A methionine, the first residue of the chain, lies at one edge of the site considered here on the addiction module toxin RelE from Actinomycetaceae. The binder is an antibody Fv, altered by successive swaps. All structures and binding outcomes come from prediction, and none has been measured.

Target: MWIFQFHETGCKAVFKKFAPQQALLEDAITHALNAQLETDFVKTKLASRRTFEGLKVYECRVNTGKLPALRVAFTVRDRTVTVVYLSNHIQKSDFTHEIEAFLK

Starting design: VH: EVKLVESGGGLVKPGGSLKLSCAASGFKFSDNLMSWVRQTPEKRLEWVVSIFTDGGKFYLDSVKGRFTVSRDNARNILYLQMTSLRSEDTAMYFCARDEKVPGGGNLRLDVWGAGTSVTVSS VL: DVLMTQTPLSLPVSLGDQASISCRSSQTGDGPPLFLKADWFLQKPGQSPKLLIYKTSTRASGVPDRFSGSGSGTDFTLKISRVEAEDLGVYYCFQLHNPRWTFGGGTKLEIK

Predicted starting complex, target first:
Amino acid sequence: MWIFQFHETGCKAVFKKFAPQQALLEDAITHALNAQLETDFVKTKLASRRTFEGLKVYECRVNTGKLPALRVAFTVRDRTVTVVYLSNHIQKSDFTHEIEAFLK
Amino acid sequence: EVKLVESGGGLVKPGGSLKLSCAASGFKFSDNLMSWVRQTPEKRLEWVVSIFTDGGKFYLDSVKGRFTVSRDNARNILYLQMTSLRSEDTAMYFCARDEKVPGGGNLRLDVWGAGTSVTVSS
Amino acid sequence: DVLMTQTPLSLPVSLGDQASISCRSSQTGDGPPLFLKADWFLQKPGQSPKLLIYKTSTRASGVPDRFSGSGSGTDFTLKISRVEAEDLGVYYCFQLHNPRWTFGGGTKLEIK
């Protein structure tokens, strides 16, 4: 079981784009990341060599059923997962470009 | 019926120790994050500690090193071992459940016990 | 540190009135800016607190729809559309900002 937080700056654009559904997106992201971290965290890939506030940044794709699929960048500390960046551009190359610019 | 019953409170001198228990029933205890929350005589609520399903723990800074939370998932009991007690630890101590939801979330503290009273006084 | 400031401290009402309780959180220190959520609890006299609202606006099971929560940023509001006698007691807001969970100071809803 993990505690989830959403970084305002990195998540704002996606949450604003899908505004009436932000709570549903948060729940779907939280559910997917919890499942990933409890079963397969060792296989979770880094989003970038760059860090965020001194922490490694992981990424994964989140399928949200009837909501748009997303790529998610997150950090982990003390059982807390902080989602630092969201993108609706699900191709890895697009996301890598975005996250590298965000972390810069 | 989901139920939490606290026990083990009492009167103790500063520097003393107490161990609180919380007996849980009516739900799968091992699947839930559990917390201790206290209410001071001034009626302020303070979160004290949470223990995760795998034994991970978060403490209020003022109780770190003095309080130890533990759980017995086989018996459905949550414990709080308190040591080096101070007068500011005087409160009603509540056991509370954070209902497990897929994907986690904020502490919801959806079920509380009735509490057990701790008084730290000379 | 995070401070949860509730206003008002006491809210006298007549039965049937609308009531509105505010909670403001502040964040001091070096944590990242977060999308904050607030929970609301009611403690009736002689009882333990009970969850009313979680994740800012979601009613807990069995909570009447006359209770509603809202808010964004650092400002959160609990509204009761028509106060009934069973609604009297002390209301607490609550916020998770890991590693800190903080309650507001409470708002006493009471009869004029």
């Amino acid at each position: 079981m993990w505690i989830f937080q959403f970084h305002e700056t990195g998540c704002k654009a996606v949450f604003k784009k899908f505004a009436p559904q932000q709570a549903l997106l948060e729940d779907a992201i939280t559910h997917a990341l919890n499942a990933q971290l409890e079963t397969d965290f060792v296989k979770t890939k880094l989003a970038s060599r760059r860090t965020f506030e001194g922490l490694k940044v992981y990424e994964c794709r989140v399928n949200t059923g009837k909501l748009p699929a997303l790529r998610v960048a997150f950090t982990v500390r003390d059982r807390t997962v902080t989602v630092v960046y969201l993108s609706n551009h699900i191709q890895k190359s697009d996301f890598t470009h975005e996250i590298e610019a965000f972390l810069k | 019926e989901v139920k939490l019953v606290e026990s083990g409170g009492g009167l103790v001198k500063p520097g003393g120790s107490l161990k609180l228990s919380c007996a849980a029933s009516g739900f799968k205890f091992s699947d839930n994050l559990m917390s201790w929350v206290r209410q001071t005589p001034e009626k302020r609520l303070e979160w004290v500690v949470s223990i995760f399903t795998d034994g991970g723990k978060f403490y209020l800074d003022s109780v770190k090193g003095r309080f130890t939370v533990s759980r017995d998932n086989a018996r459905n009991i949550l414990y709080l071992q308190m040591t080096s007690l101070r007068s500011e630890d005087t409160a009603m101590y509540f056991c509370a459940r954070d209902e497990k939801v897929p994907g986690g979330g904020n502490l919801r503290l959806d079920v509380w016990g009735a509490g057990t009273s701790v008084t730290v006084s000379s | 540190d995070v401070l949860m400031t509730q206003t008002p401290l006491s809210l006298p009402v007549s039965l049937g009135d609308q009531a509105s309780i505010s909670c403001r959180s502040s964040q001091t220190g070096d944590g990242p800016p977060l999308f904050l959520k607030a929970d609301w609890f009611l403690q009736k006299p002689g009882q333990s607190p009970k969850l009313l609202i979680y994740k800012t606006s979601t009613r807990a099971s069995g909570v009447p729809d006359r209770f509603s929560g809202s808010g964004s940023g650092t400002d959160f509001t609990l509204k009761i559309s028509r106060v009934e006698a069973e609604d009297l007691g002390v209301y607490y807001c609550f916020q998770l900002h890991n590693p800190r969970w903080t309650f507001g100071g409470g708002t006493k809803l009471e009869i004029k």

Numbering is sequential along each chain. Binder residues are marked VH or VL, and unmarked residues are the target's. Each variant is built on, and compared with, the best design so far, called the template.

At the start, VH L33 rests on M1, and VH F52, VH F58 and VL W101 gather around I3. CDR-L1 follows the target from Q5 to E8, with backbone hydrogen bonds from VL P33 to E8 and VL F35 to F6. Salt bridges join VL K37 to E26, VL K55 to D27 and VH D54 to R79.

## Variant 1: VL 34

With L to F at VL position 34, predicted recognition of the target improves. The leucine lies against Q5 alone, whereas the phenylalanine also reaches F6, H7 and T82. The broader ring plausibly covers more of this strand surface. This variant becomes the template.

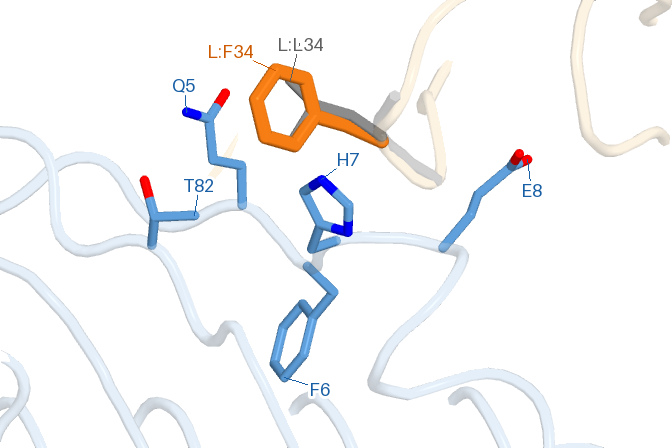
L to F at VL position 34 beside Q5, F6, H7 and T82, with the old side chain gray, the new one orange and target residues blue. Dashes in these pictures mark polar contacts in a single prediction; some don't hold up in repeat predictions, and the text doesn't count them.

## Variant 2: VH 52

My guess from the modelling is that F to D at VH position 52, in CDR-H2, greatly weakens binding. The ring lies against M1, I3 and R79, but with aspartate no reliable pose emerges. In this template, losing that nonpolar cover may be too costly. The swap is dropped.

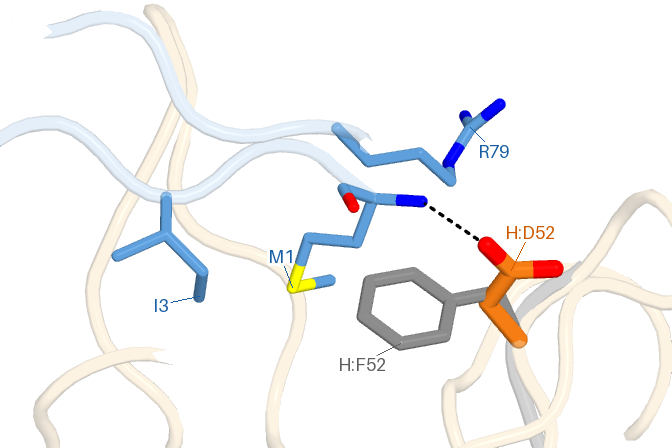
F to D at VH position 52, near M1, I3 and R79.

## Variant 3: VL 34

If the template is edited by F to I at VL position 34, it is expected to bind about as strongly. Isoleucine keeps Q5 and F6 but gives up H7 and T82, while VL L96 gains contact with I3. An aromatic ring therefore seems unnecessary here. The template keeps its phenylalanine.

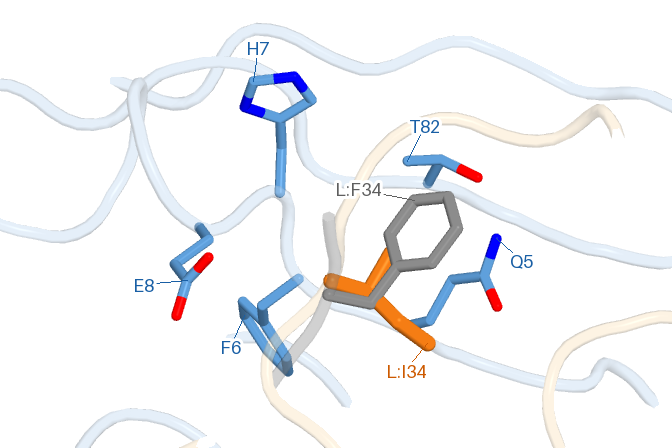
F to I at VL position 34, near Q5, F6, H7 and T82.

## Variant 4: VL 31, 34 and 99

With G to N at VL position 31, F to I at VL position 34 and P to F at VL position 99, predicted affinity rises above the template's. VL N31 only grazes E53, and VL I34 again holds Q5 and F6. In CDR-L3, where proline made no lasting contact, VL F99 meets I3 and D78. VH F58 and VL W101 leave I3, and VL F35 leaves C11.

Since the isoleucine alone changes little, the new ring on hydrophobic I3 is a plausible source of the gain, though it is not tested separately. All three swaps are carried forward.

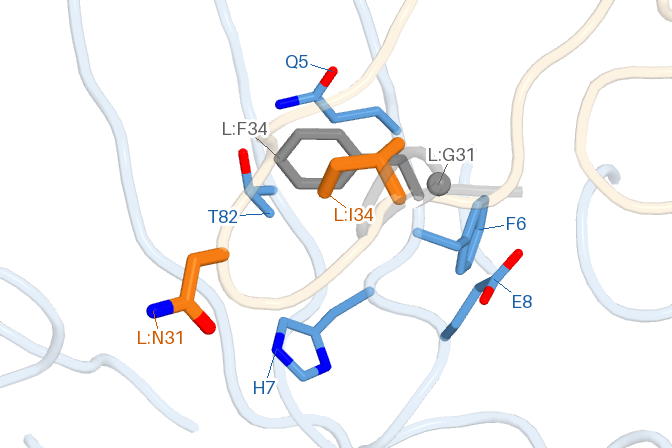
F to I at VL position 34 and G to N at VL position 31, with Q5, F6, H7 and T82.

## Variant 5: VH 56

With G to Y at VH position 56, modelled recognition is poorer. Glycine merely brushes R79, whereas tyrosine lies against it, and VL L96 picks up I3. The added contacts do not explain the decline; the CDR-H2 turn may need glycine's backbone freedom. Glycine stays.

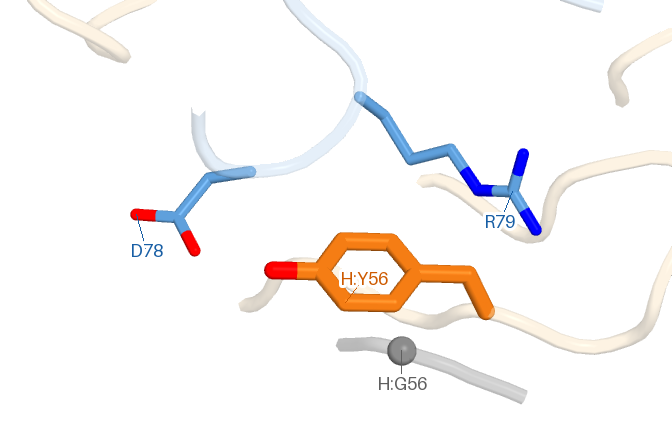
G to Y at VH position 56, beside D78 and R79.

## Variant 6: VL 34

The prediction is that I to Q at VL position 34 weakens binding severely. Isoleucine sits against Q5 and F6, while the glutamine variant cannot be placed on the target with confidence. A flexible, polar amide probably substitutes badly for nonpolar packing along this strand. The swap is discarded.

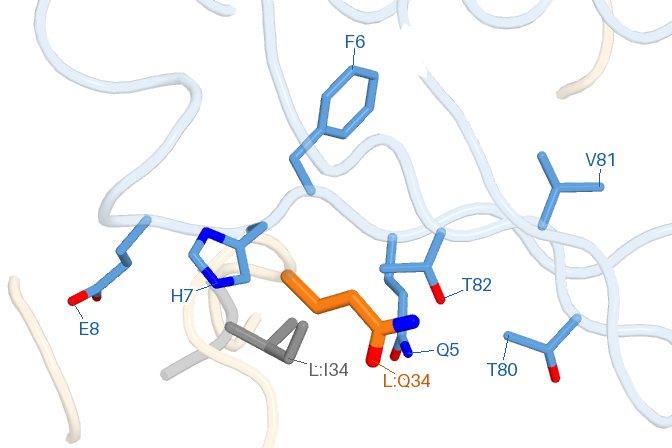
I to Q at VL position 34, laid onto the template's pose near Q5, F6, H7 and T82.

## Variant 7: VL 33

Edited by P to I at VL position 33, the binder is expected to hold the target less strongly. Both residues touch E8 and form the backbone hydrogen bond to it. VL F35 even regains C11, and VL F99 adds T80, so the contacts leave the loss unexplained. A branched side chain may suit this bend poorly, and proline remains.

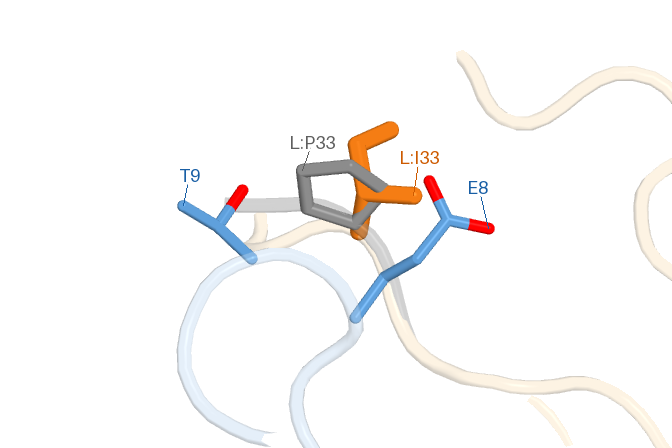
P to I at VL position 33, beside E8 and T9.

## Variant 8: VL 35

With F to Q at VL position 35, computed affinity sinks far below the template's. The phenylalanine hydrogen-bonds to F6 through its backbone and nestles among F6, H7, E8, K12 and F15. Glutamine yields no dependable pose. It could in principle make the same backbone bond, which suggests that a nonpolar side chain near F6 and F15 matters. The template is unchanged.

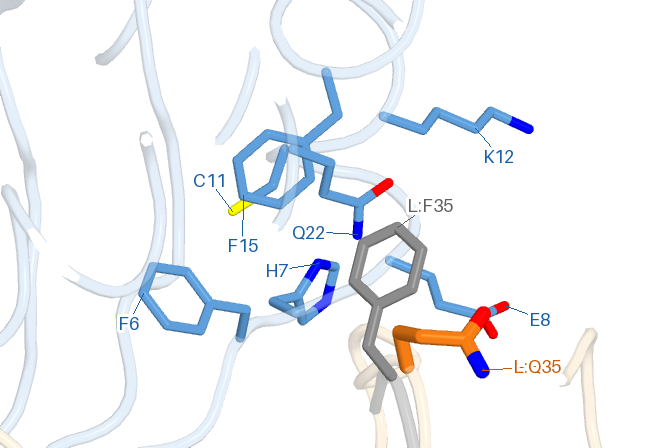
F to Q at VL position 35, laid onto the template's pose among F6, H7, E8, K12 and F15.

## Variant 9: VL 34

With I to L at VL position 34, predicted recognition is poorer. Leucine keeps Q5 but exchanges F6 for H7, and VL L96 gains I3. Because the two side chains are isomers, shape is the likely cause, in keeping with leucine's earlier showing against phenylalanine. Isoleucine is retained.

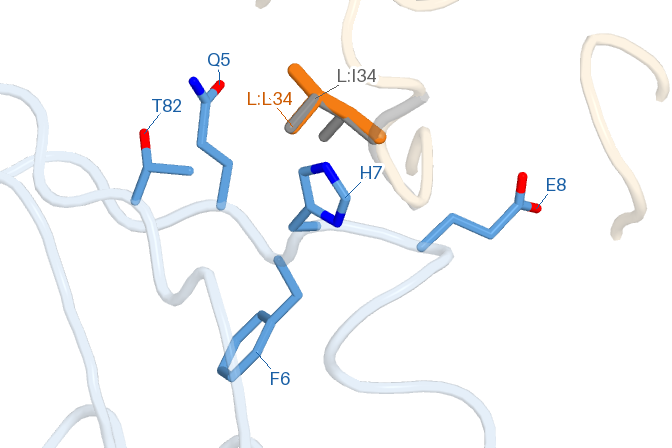
I to L at VL position 34, near Q5, F6 and H7.

## Variant 10: VH 52 and VL 35

My reading of the prediction is that F to D at VH position 52, with F to I at VL position 35, strengthens binding. VH D52 abandons the ring's contacts with I3 and R79 to lie against M1 and hydrogen-bond to its backbone. VL F99 and VL W101 also close on M1. VL I35 preserves the backbone bond to F6 and contact with F6, E8 and F15, while releasing H7 and K12. Side-chain packing lapses between VL P33 and E8 and between VL I34 and F6.

The same aspartate fares very badly in variant 2, so its effect appears to depend on its surroundings, which now include VL F99 and VL I35. Neither swap can take sole credit, and both enter the template.

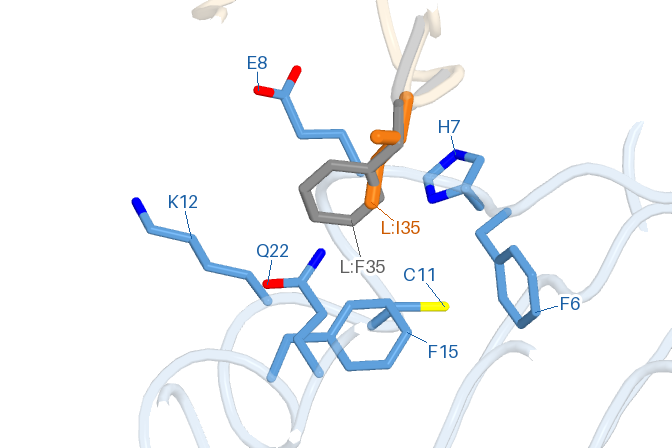
F to I at VL position 35, among F6, H7, E8, K12 and F15.

## Variant 11: VH 56, VH 105 and VL 98

Given G to Y at VH position 56, G to A at VH position 105 and N to G at VL position 98, the binder is expected to bind less strongly. VH 56 has no stable contact before or after, VH A105 newly skims F4 and T30, and VL 98 only brushes I3 either way. VL P32 gains the target's F52. The tyrosine is a suspect, given variant 5, but the contacts identify no cause. None of the swaps is kept.

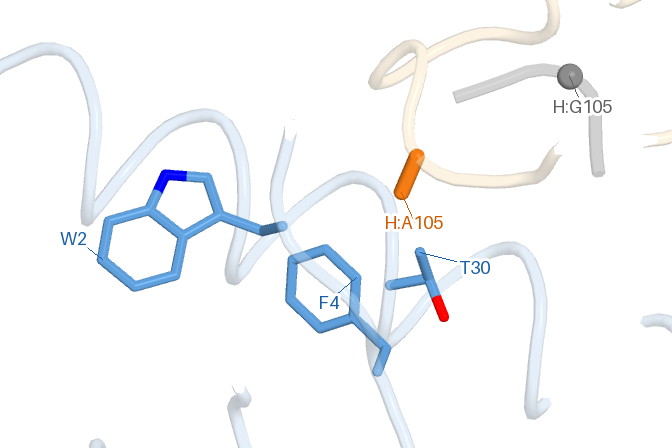
G to A at VH position 105 near W2, F4 and T30, with the old binder laid onto the new pose.

## Variant 12: VH 105

With G to A at VH position 105 alone, predicted affinity stays roughly level. Neither residue at this CDR-H3 position holds on to the target, although VL P32 gains H7. The previous loss therefore more likely involves VH 56 or VL 98. The template stands.

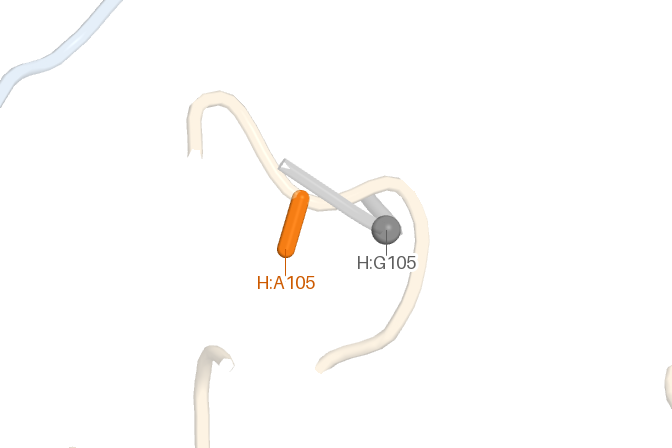
G to A at VH position 105, with no target residue close enough to draw.

## Variant 13: VH 52 and VL 35

With D to M at VH position 52 and I to H at VL position 35, modelled recognition is far poorer. No credible pose remains. Methionine lacks the carboxylate that can bond to the M1 backbone, and histidine brings a polar ring to the patch around F6 and F15. Either could be responsible, and both are dropped.

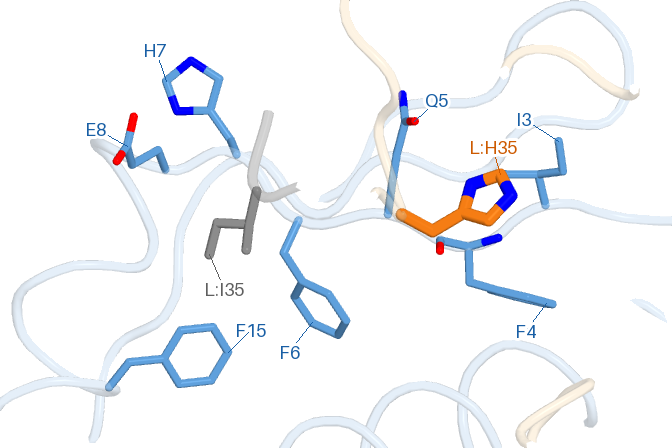
I to H at VL position 35, laid onto the template's pose near F6, H7, E8 and F15.

## Variant 14: VH 52 and VL 34

From the prediction, I expect D to S at VH position 52, with I to V at VL position 34, to weaken binding. Serine loses the hydrogen bond to M1 and keeps only a glancing contact. Valine holds Q5 and adds F6, while VL P32 reaches the target's F52. The weaker grip on M1 is the more visible cost, but the swaps are not separated. Neither is adopted.

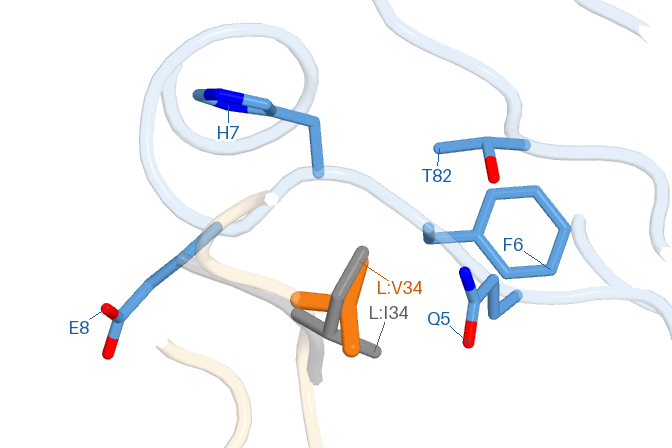
I to V at VL position 34, near Q5, F6 and H7.

## Variant 15: VL 33

If edited by P to G at VL position 33, the binder is predicted to bind about as strongly. Glycine keeps the backbone bond to E8 but loses proline's contact with H7. Its neighbours may compensate, as VL P32 hydrogen-bonds to H7 through its backbone and VL I34 leans on it. VH D52 no longer presses against M1. Proline stays, though its ring seems dispensable.

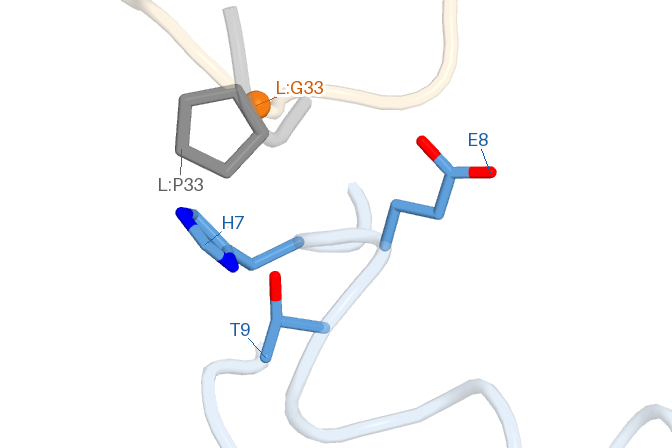
P to G at VL position 33, beside H7, E8 and T9.

## Variant 16: VL 34 and 99

With I to F at VL position 34 and F to Y at VL position 99, computed affinity falls far below the template's. VL 34 touches only Q5 with either side chain. VL Y99 keeps M1 and I3, and trades packing against R79 for a hydrogen bond to its backbone. These modest differences do not account for so large a fall. Both swaps are set aside.

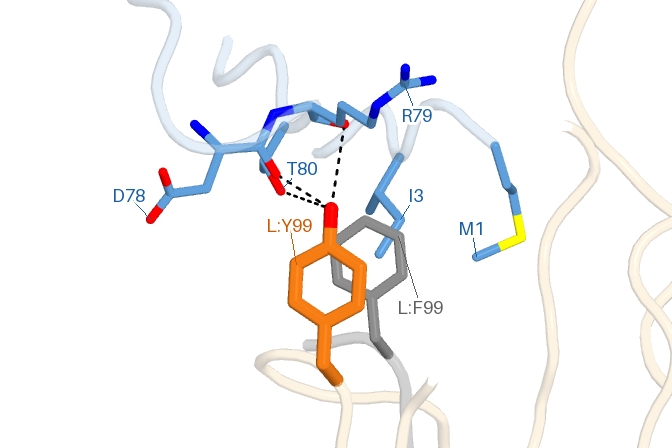
F to Y at VL position 99, near M1, I3, D78, R79 and T80.

## Variant 17: VH 52, VH 103 and VL 99

With D to F at VH position 52, G to Y at VH position 103 and F to Y at VL position 99, predicted recognition about equals the template's. VH F52 moves from M1 back to I3 and R79. VH Y103 lies against H31, replacing glycine's backbone hydrogen bond to it. VL Y99 keeps I3 and R79 and hydrogen-bonds to T80 and the R79 backbone, but it and VL W101 both leave M1. Gains and losses may cancel, and tyrosine at VL 99 seems tolerable in this setting. The template is retained.

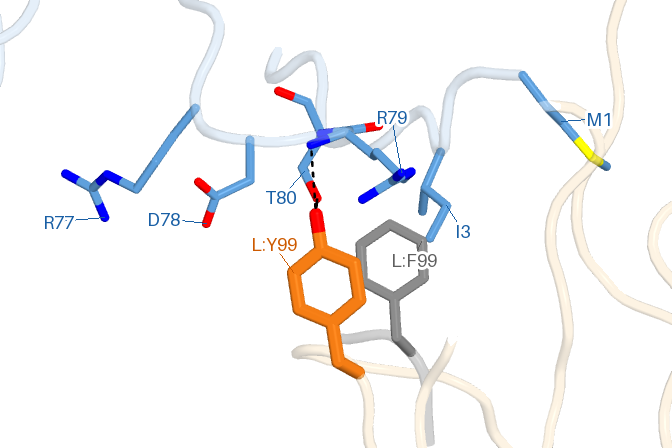
F to Y at VL position 99, with M1, I3, R79 and T80.

## Variant 18: VH 104 and VL 31

The prediction is that G to H at VH position 104, with N to V at VL position 31, leaves binding essentially unchanged. VH 104 only grazes H31 in either form, and VL 31 makes no persistent contact. Both probably lie at the margin of the interface, and neither swap is kept.

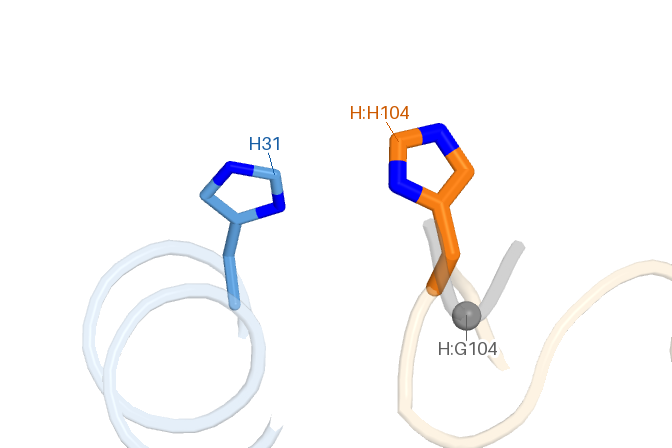
G to H at VH position 104, beside H31.

## The resulting design

The best design overall is variant 10, which differs from the start at VH D52 and at VL N31, I34, I35 and F99. It is predicted to bind far better than the starting design, with moderate confidence in the modelled interface.

Final design: VH: EVKLVESGGGLVKPGGSLKLSCAASGFKFSDNLMSWVRQTPEKRLEWVVSIDTDGGKFYLDSVKGRFTVSRDNARNILYLQMTSLRSEDTAMYFCARDEKVPGGGNLRLDVWGAGTSVTVSS VL: DVLMTQTPLSLPVSLGDQASISCRSSQTGDNPPIILKADWFLQKPGQSPKLLIYKTSTRASGVPDRFSGSGSGTDFTLKISRVEAEDLGVYYCFQLHNFRWTFGGGTKLEIK

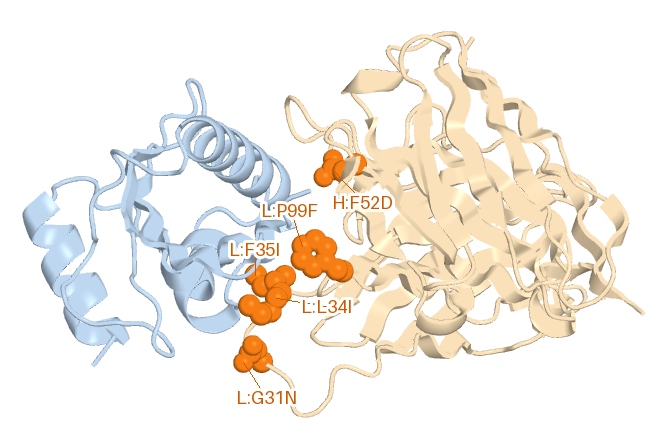
The final complex, with the target pale blue, the binder pale orange and the side chains that differ from the start as orange spheres.

## What the target asks of a binder

The predictions favor a CDR-L1 that pairs its backbone with F6 and E8 and presents nonpolar side chains: isoleucine at VL 34 against Q5, and isoleucine or, in earlier templates, phenylalanine at VL 35 against F6 and F15. Proline or glycine serves at VL 33.

They also favor enclosing M1 with VH L33, VH F58, VL L96, VL W101 and an aromatic VL F99 that extends to I3 and R79. Aspartate at VH 52 can bond to the M1 backbone, but is favored only in the company of VL I35 and VL F99. The salt bridges from VL K37 to E26 and VL K55 to D27 persist, although no variant tests them.

The predictions argue against glutamine at VL 34 or 35, leucine at VL 34, isoleucine at VL 33 and tyrosine at VH 56. Combinations need checking as a whole, since VL F34 with VL Y99 fares very poorly even though each is tolerated in another setting.